The binder covered a patch of a putative bacterial transcriptional regulator where helices met a pair of strands and the proline-rich loop between them. The surface mixed exposed hydrophobic side chains with several arginines and lysines.

Target sequence: MKDGEPCLLNQNNPSRETLDLIADKWAVLVIFALREGERRFAQLHRDIEGITQKMLIQTLRGMERDGLVERKVYPVIPPKVEYRLSPLGLSLKPLLALISDWSKANLKKVHAARQRYDRARKKDAG

Starting binder, 85 residues: GKLSWKEIVEKLKDSIYDIIELIMFSDDKEKDKKQLKKLFKEFRKYYSLPEDYYFFFEEDENGEVIFYIKNKKGEEAVLSSVKLN

Predicted complex (target, then binder):
Amino acid sequence: MKDGEPCLLNQNNPSRETLDLIADKWAVLVIFALREGERRFAQLHRDIEGITQKMLIQTLRGMERDGLVERKVYPVIPPKVEYRLSPLGLSLKPLLALISDWSKANLKKVHAARQRYDRARKKDAG
Amino acid sequence: GKLSWKEIVEKLKDSIYDIIELIMFSDDKEKDKKQLKKLFKEFRKYYSLPEDYYFFFEEDENGEVIFYIKNKKGEEAVLSSVKLN
């Protein structure tokens, strides 16, 4: 039996590495930004509000290392750099669509629960 | 036709972002910085810019590299800025 019949609760389960991929907010947003095809680096930066250039580059580098995006540098003047999802990166789109659907259906409930929790703690403190 | 100052600035910003990406991805940032002057000469040709338009980059006291364009009339625009560490 491989190490690997371990459930995800086992800290040595290598499948935990994929949880880290999905838990990276910026990586998830990059996948959304690339969902309909390749984008130039400047387009990604504009589309993903709040990301800095440095964070976007670091995110894209990690995603390329993990095989989720493909970086293409065009040998032209002026230089042009484009990104697209690899086949592996594309395979994550349905999963992220489910996450987006859950968020759309439930964010109001999350906010309501958060407000109840915060109000209850103020009452106990006061 | 002839592009306005504003139109020229907007077209250049995307190109500067790509150059910043290339520099920050580079294993040899000093080599890529030396190539910038050559690239700026090619930008002038590619965009057919008037000869009185000049590209600059400089590092400020906080380590931020600022890219901008200037003309003889004193008009100046920041194209982008990035902290290289």

The binder's first helix lay across the patch, while its second helix met target loop residues I77, P78 and P79. All structures and binding changes here were computed, and none was measured at the bench. Each round mutated the best design so far, called the reference, and was compared with it.

Round 1 introduced S81Y, after which the predicted affinity was about the same. Binder S81, on the third strand, had only grazed target Q53. The tyrosine could not be placed reliably, so its contacts were unknown. The starting design remained the reference.

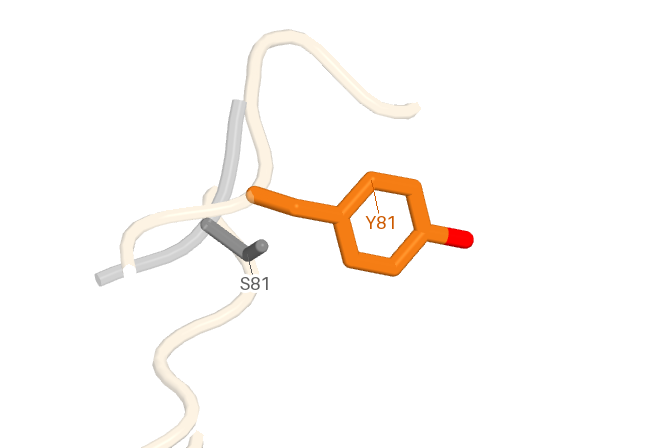
S81Y, with no target residue near enough to draw, in the close-up colours of gray for the old side chain, orange for the new and blue for the target. In every panel, a dashed line is a polar contact in that particular model; the text counts only contacts that most of the models share.

Round 2 combined F25L and E42D, and the modelled grip on the target loosened. Binder F25, on the first helix, had rested against target I57, R61 and R71, and binder E42, on the second, against target I77. The variant's position was uncertain. Both replacements were smaller and may have fallen short of those partners, but their effects could not be separated. Neither was kept.

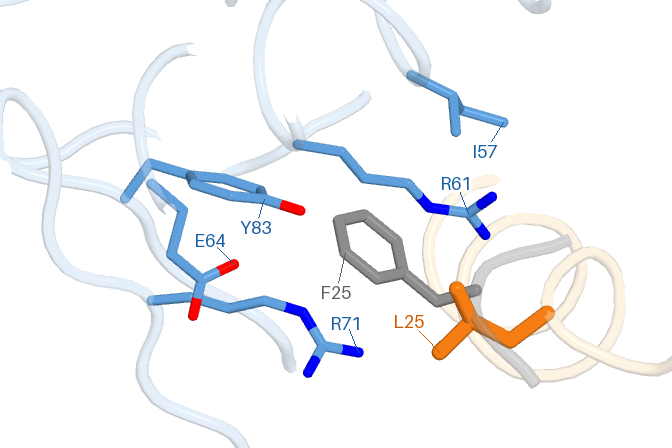
F25L beside target I57, R61, E64, R71 and Y83.

Round 3 paired F25R with L49E, and the variant showed essentially unchanged predicted binding. Binder R25 formed a salt bridge with target E64 and hydrogen bonds with Y83 and, through the backbone, R61. However, it lost target I57 and brought positive charge close to R61 and R71, so gains and costs may have cancelled. Binder loop position 49 had no lasting target contact in either form. The reference stood.

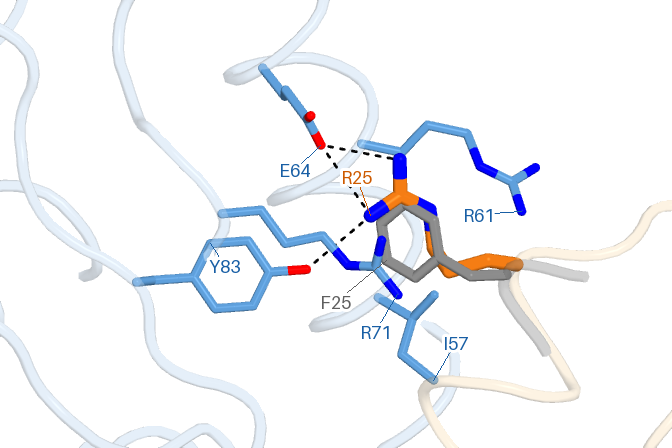
F25R beside target I57, R61, E64, R71 and Y83.

Round 4 tried D14E with Y46W, and the prediction was, in a word, worse. Binder D14 had touched target A42 and formed a salt bridge with R46, while binder Y46 had leaned on target P78. Both mutations kept the chemical character and added size, but no dependable model of the complex emerged to show which mattered. Both were dropped.

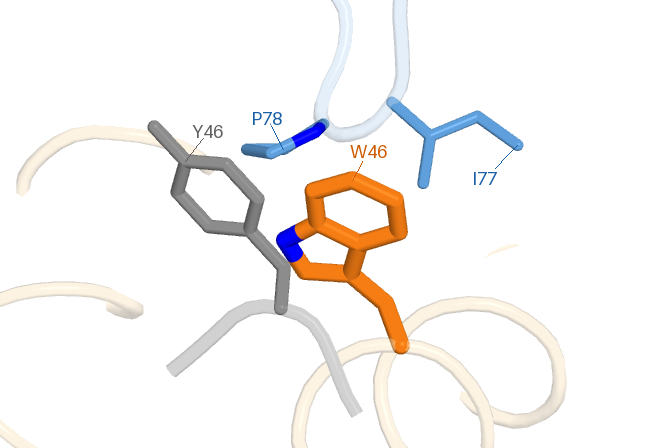
Y46W near target I77 and P78.

After F25E in round 5, the computed affinity was lower, and the mutation was discarded. An acid might seem suited to target R61 and R71, but it removed the ring that had covered them and I57, and target E64 was also nearby. Lost packing or repulsion from E64 could have been responsible, though the variant's placement was too uncertain to tell.

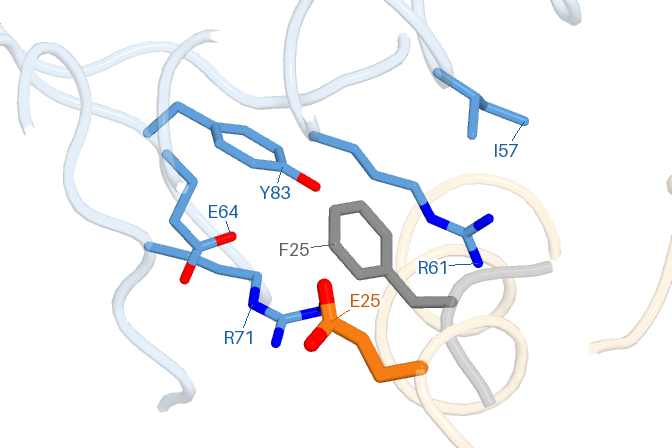
F25E among target I57, R61, E64, R71 and Y83.

With L22E in round 6, the predicted grip weakened. Binder L22, on the first helix, had nestled against target V73, P79 and V81. No trustworthy arrangement was found for the variant, but burying a carboxylate among those nonpolar side chains would probably cost water contacts with little in return. The leucine stayed.

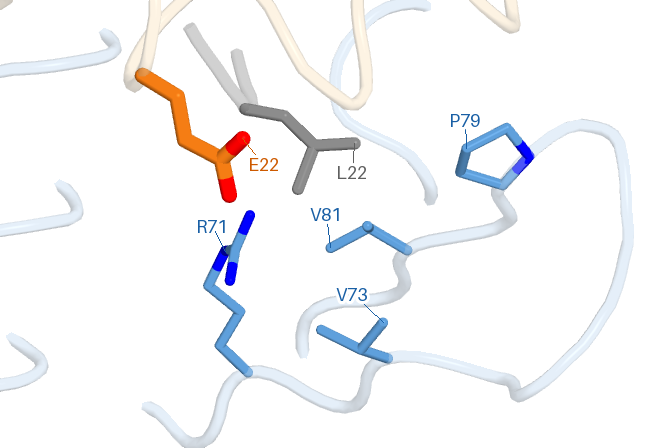
L22E facing target R71, V73, P79 and V81.

Round 7 brought D14Y and N85W, and the variant showed much the same modelled binding. Binder Y14 gave up the salt bridge to target R46 and lay against R40 and A42. Binder W85, at the chain's end, found no consistent partner, just as the asparagine had not. The R46 bridge therefore looked replaceable, perhaps because the ring's packing compensated. The reference did not change.

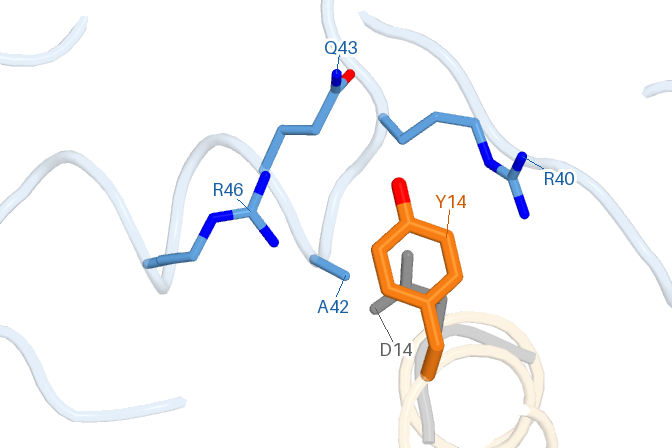
D14Y near target R40, A42, Q43 and R46.

Round 8 made L12A and Y17D, and the one-word prediction was better. Binder Y17 had lain against target F41, A42, H45 and Q53. The aspartate stayed in touch with F41 and A42 and added hydrogen bonds to H45 and Q53, suggesting that a compact acceptor suited this partly polar site. Binder position 12, also on the first helix, had no persistent target contact before or after, although an indirect contribution could not be excluded. The double mutant became the reference.

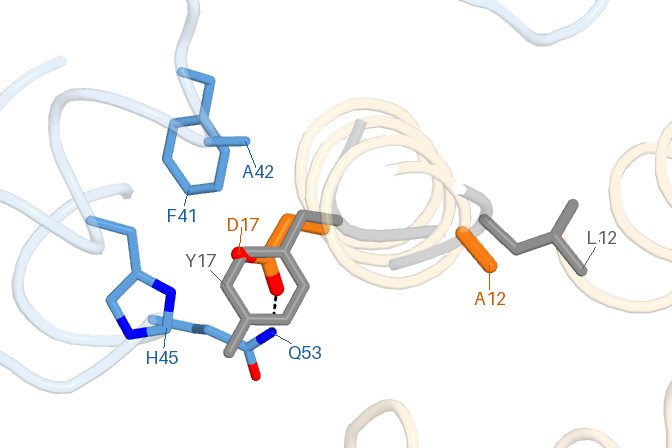
Y17D and L12A, shown with target F41, A42, H45 and Q53.

After D18P and F43K in round 9, the predicted affinity was far lower. Binder D18 had formed a salt bridge with target R40 and touched K80, whereas binder F43, on the second helix, had only brushed target P78. The complex could not be modelled with assurance. Proline removed the charge and would be expected to distort the first helix, but the lysine may also have hurt. Both were rejected.

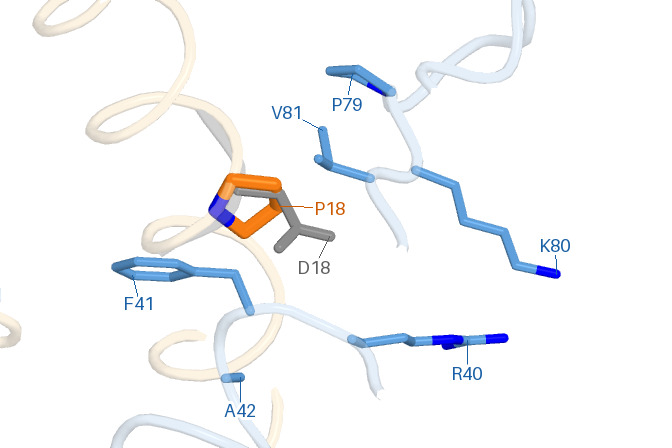
D18P beside target R40, F41, A42, P79, K80 and V81.

Round 10 applied F25R alone, and the computed grip tightened. In this reference, binder F25 had touched target R61 and R71. Arginine kept both contacts, reached I57, and made a salt bridge with E64 and a hydrogen bond with Y83. Its long chain and polar tip apparently outweighed the nearby positive charges. Round 3 had differed in carrying L49E and lacking L12A and Y17D, so the benefit seemed to depend on context. F25R joined the reference.

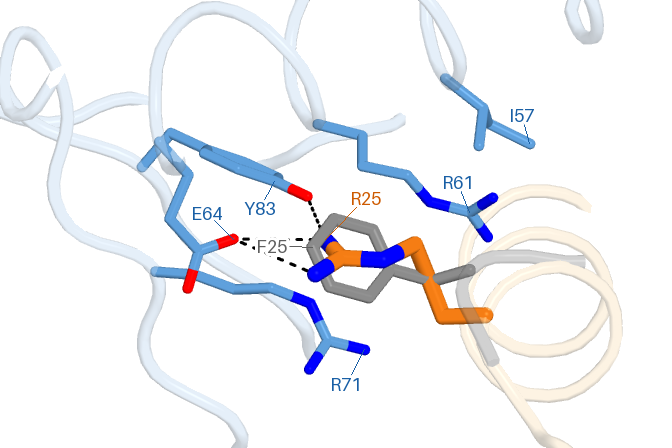
F25R among target I57, R61, E64, R71 and Y83.

The S15Y variant of round 11 showed poorer predicted binding. Binder S15, on the first helix, had sat against target P78. The tyrosine lost that contact and only skimmed target R40, while binder I19 lost its hold on target P79. The ring was probably too bulky to let the helix settle against the loop, and it was not kept.

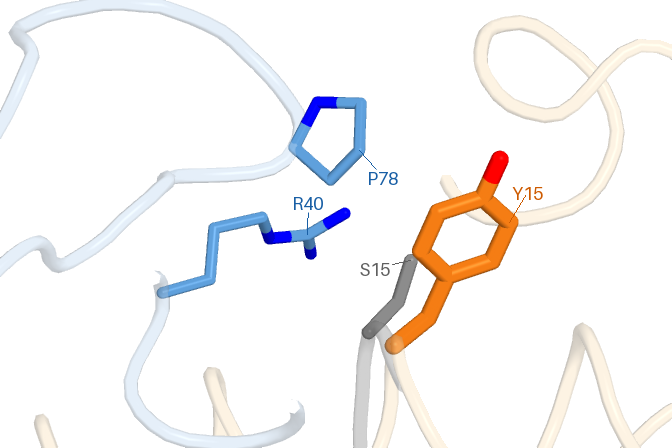
S15Y with target R40 and P78.

Round 12 combined D14N and L22N, and the forecast came out much worse. The mutations removed the binder charge facing target R46 and put a polar amide where leucine had met target V73, P79 and V81. The variant's placement was unreliable. Rounds 6 and 7 made L22N the likelier cause, though it was not isolated. The reference held.

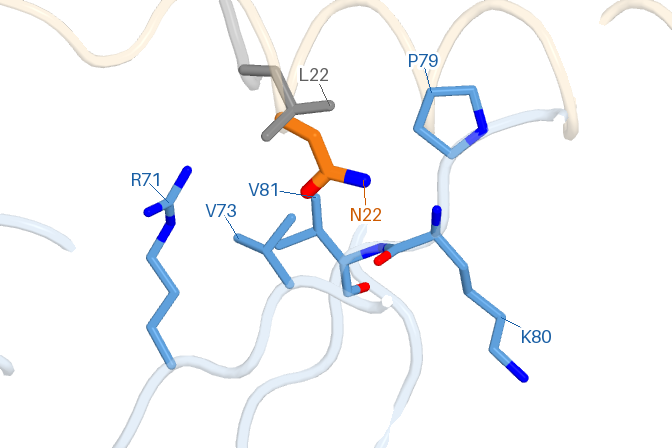
L22N, with the variant laid onto the earlier design's pose, near target R71, V73, P79, K80 and V81.

After E21K and L22V in round 13, the expected affinity fell sharply. Binder E21, on the first helix, had formed a salt bridge with target R71 and a hydrogen bond with Y83, while lying against F41, I57 and V81. No firm model resulted. Lysine would presumably repel R71, and valine might underfill the leucine's hydrophobic site. Neither mutation was retained.

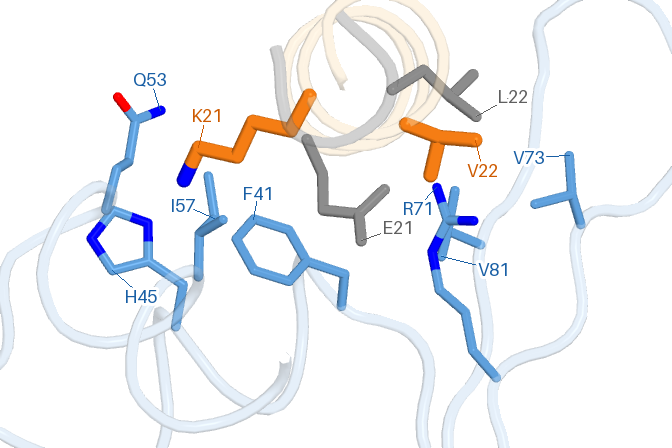
E21K and L22V, laid onto the earlier design's pose, with target F41, H45, Q53, I57, R71, V73 and V81.

With M24L and L39F in round 14, the modelled grip slackened. Binder L24, on the first helix, kept target I57 and gained K54, but lacked the backbone hydrogen bond to R61 seen with methionine. On the binder's second helix, F39 lost the leucine's contacts with target I77 and P79. Either loss could have contributed, and the pair was set aside.

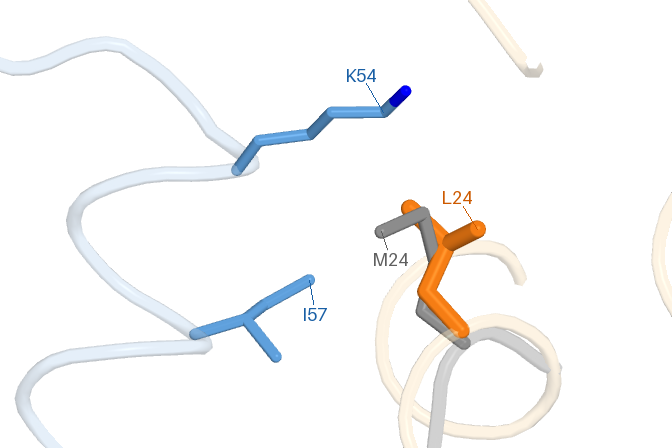
M24L next to target K54 and I57.

The E21P variant of round 15 showed far poorer computed binding and could not be positioned with any certainty. Proline could not reproduce the glutamate's bonds to target R71 and Y83, and it probably disrupted the binder's first helix as well, so the loss could not be assigned to charge alone. The glutamate stayed.

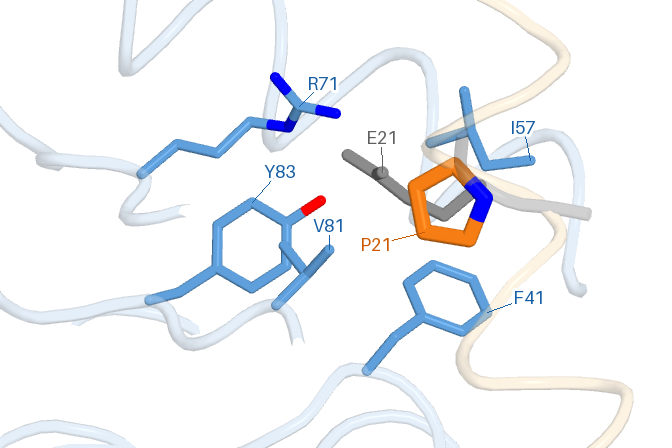
E21P facing target F41, I57, R71, V81 and Y83.

Round 16 paired S15D with N85D, and the prediction was, in a word, better. Binder D15 kept the serine's contact with target P78 and added a salt bridge to R40, while the previously unengaged binder position 85 came lightly against target K54. Binder E42 and F43 also gained contact with target I77. The new bridge was a plausible explanation, but neither mutation was tested alone. Both entered the reference.

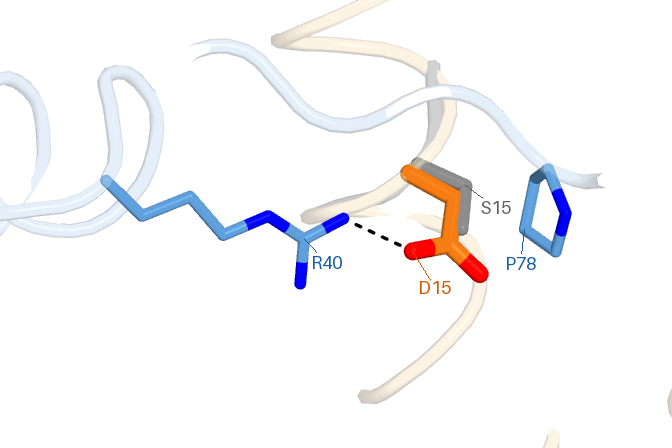
S15D with target R40 and P78.

That design was the best overall. It carried L12A, S15D, Y17D, F25R and N85D, had a confidently modelled interface, and was predicted to bind far better than the start.

Final binder: GKLSWKEIVEKAKDDIDDIIELIMRSDDKEKDKKQLKKLFKEFRKYYSLPEDYYFFFEEDENGEVIFYIKNKKGEEAVLSSVKLD

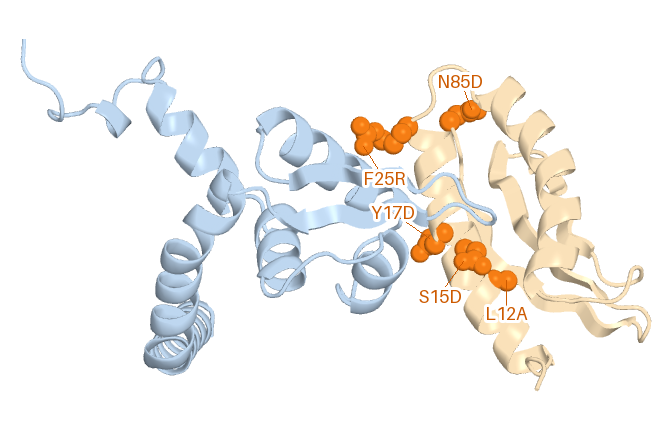
The final complex, with the target in pale blue, the binder in pale orange and the side chains that differ from the start as orange spheres.

The predictions favored an unbroken first helix with a hydrophobic anchor and well-placed charges around it. Binder L22 covered target V73, P79 and V81, and binder E21 engaged target R71 and Y83. Small acids suited binder positions 15 and 18, facing target R40, and position 17, facing target H45 and Q53. Binder position 25 did best with an arginine long enough to reach target E64, while position 14 appeared more tolerant. Binder M24 against target I57, and binder L39, E42, F43 and Y46 along the target's proline-rich loop, completed the main interface.

The predictions argued against proline in the first helix, acid at binder positions 22 or 25, and a bulky ring at 15. With less certainty, because they came in pairs, they also disfavored lysine at 21, asparagine or valine at 22, and phenylalanine at 39.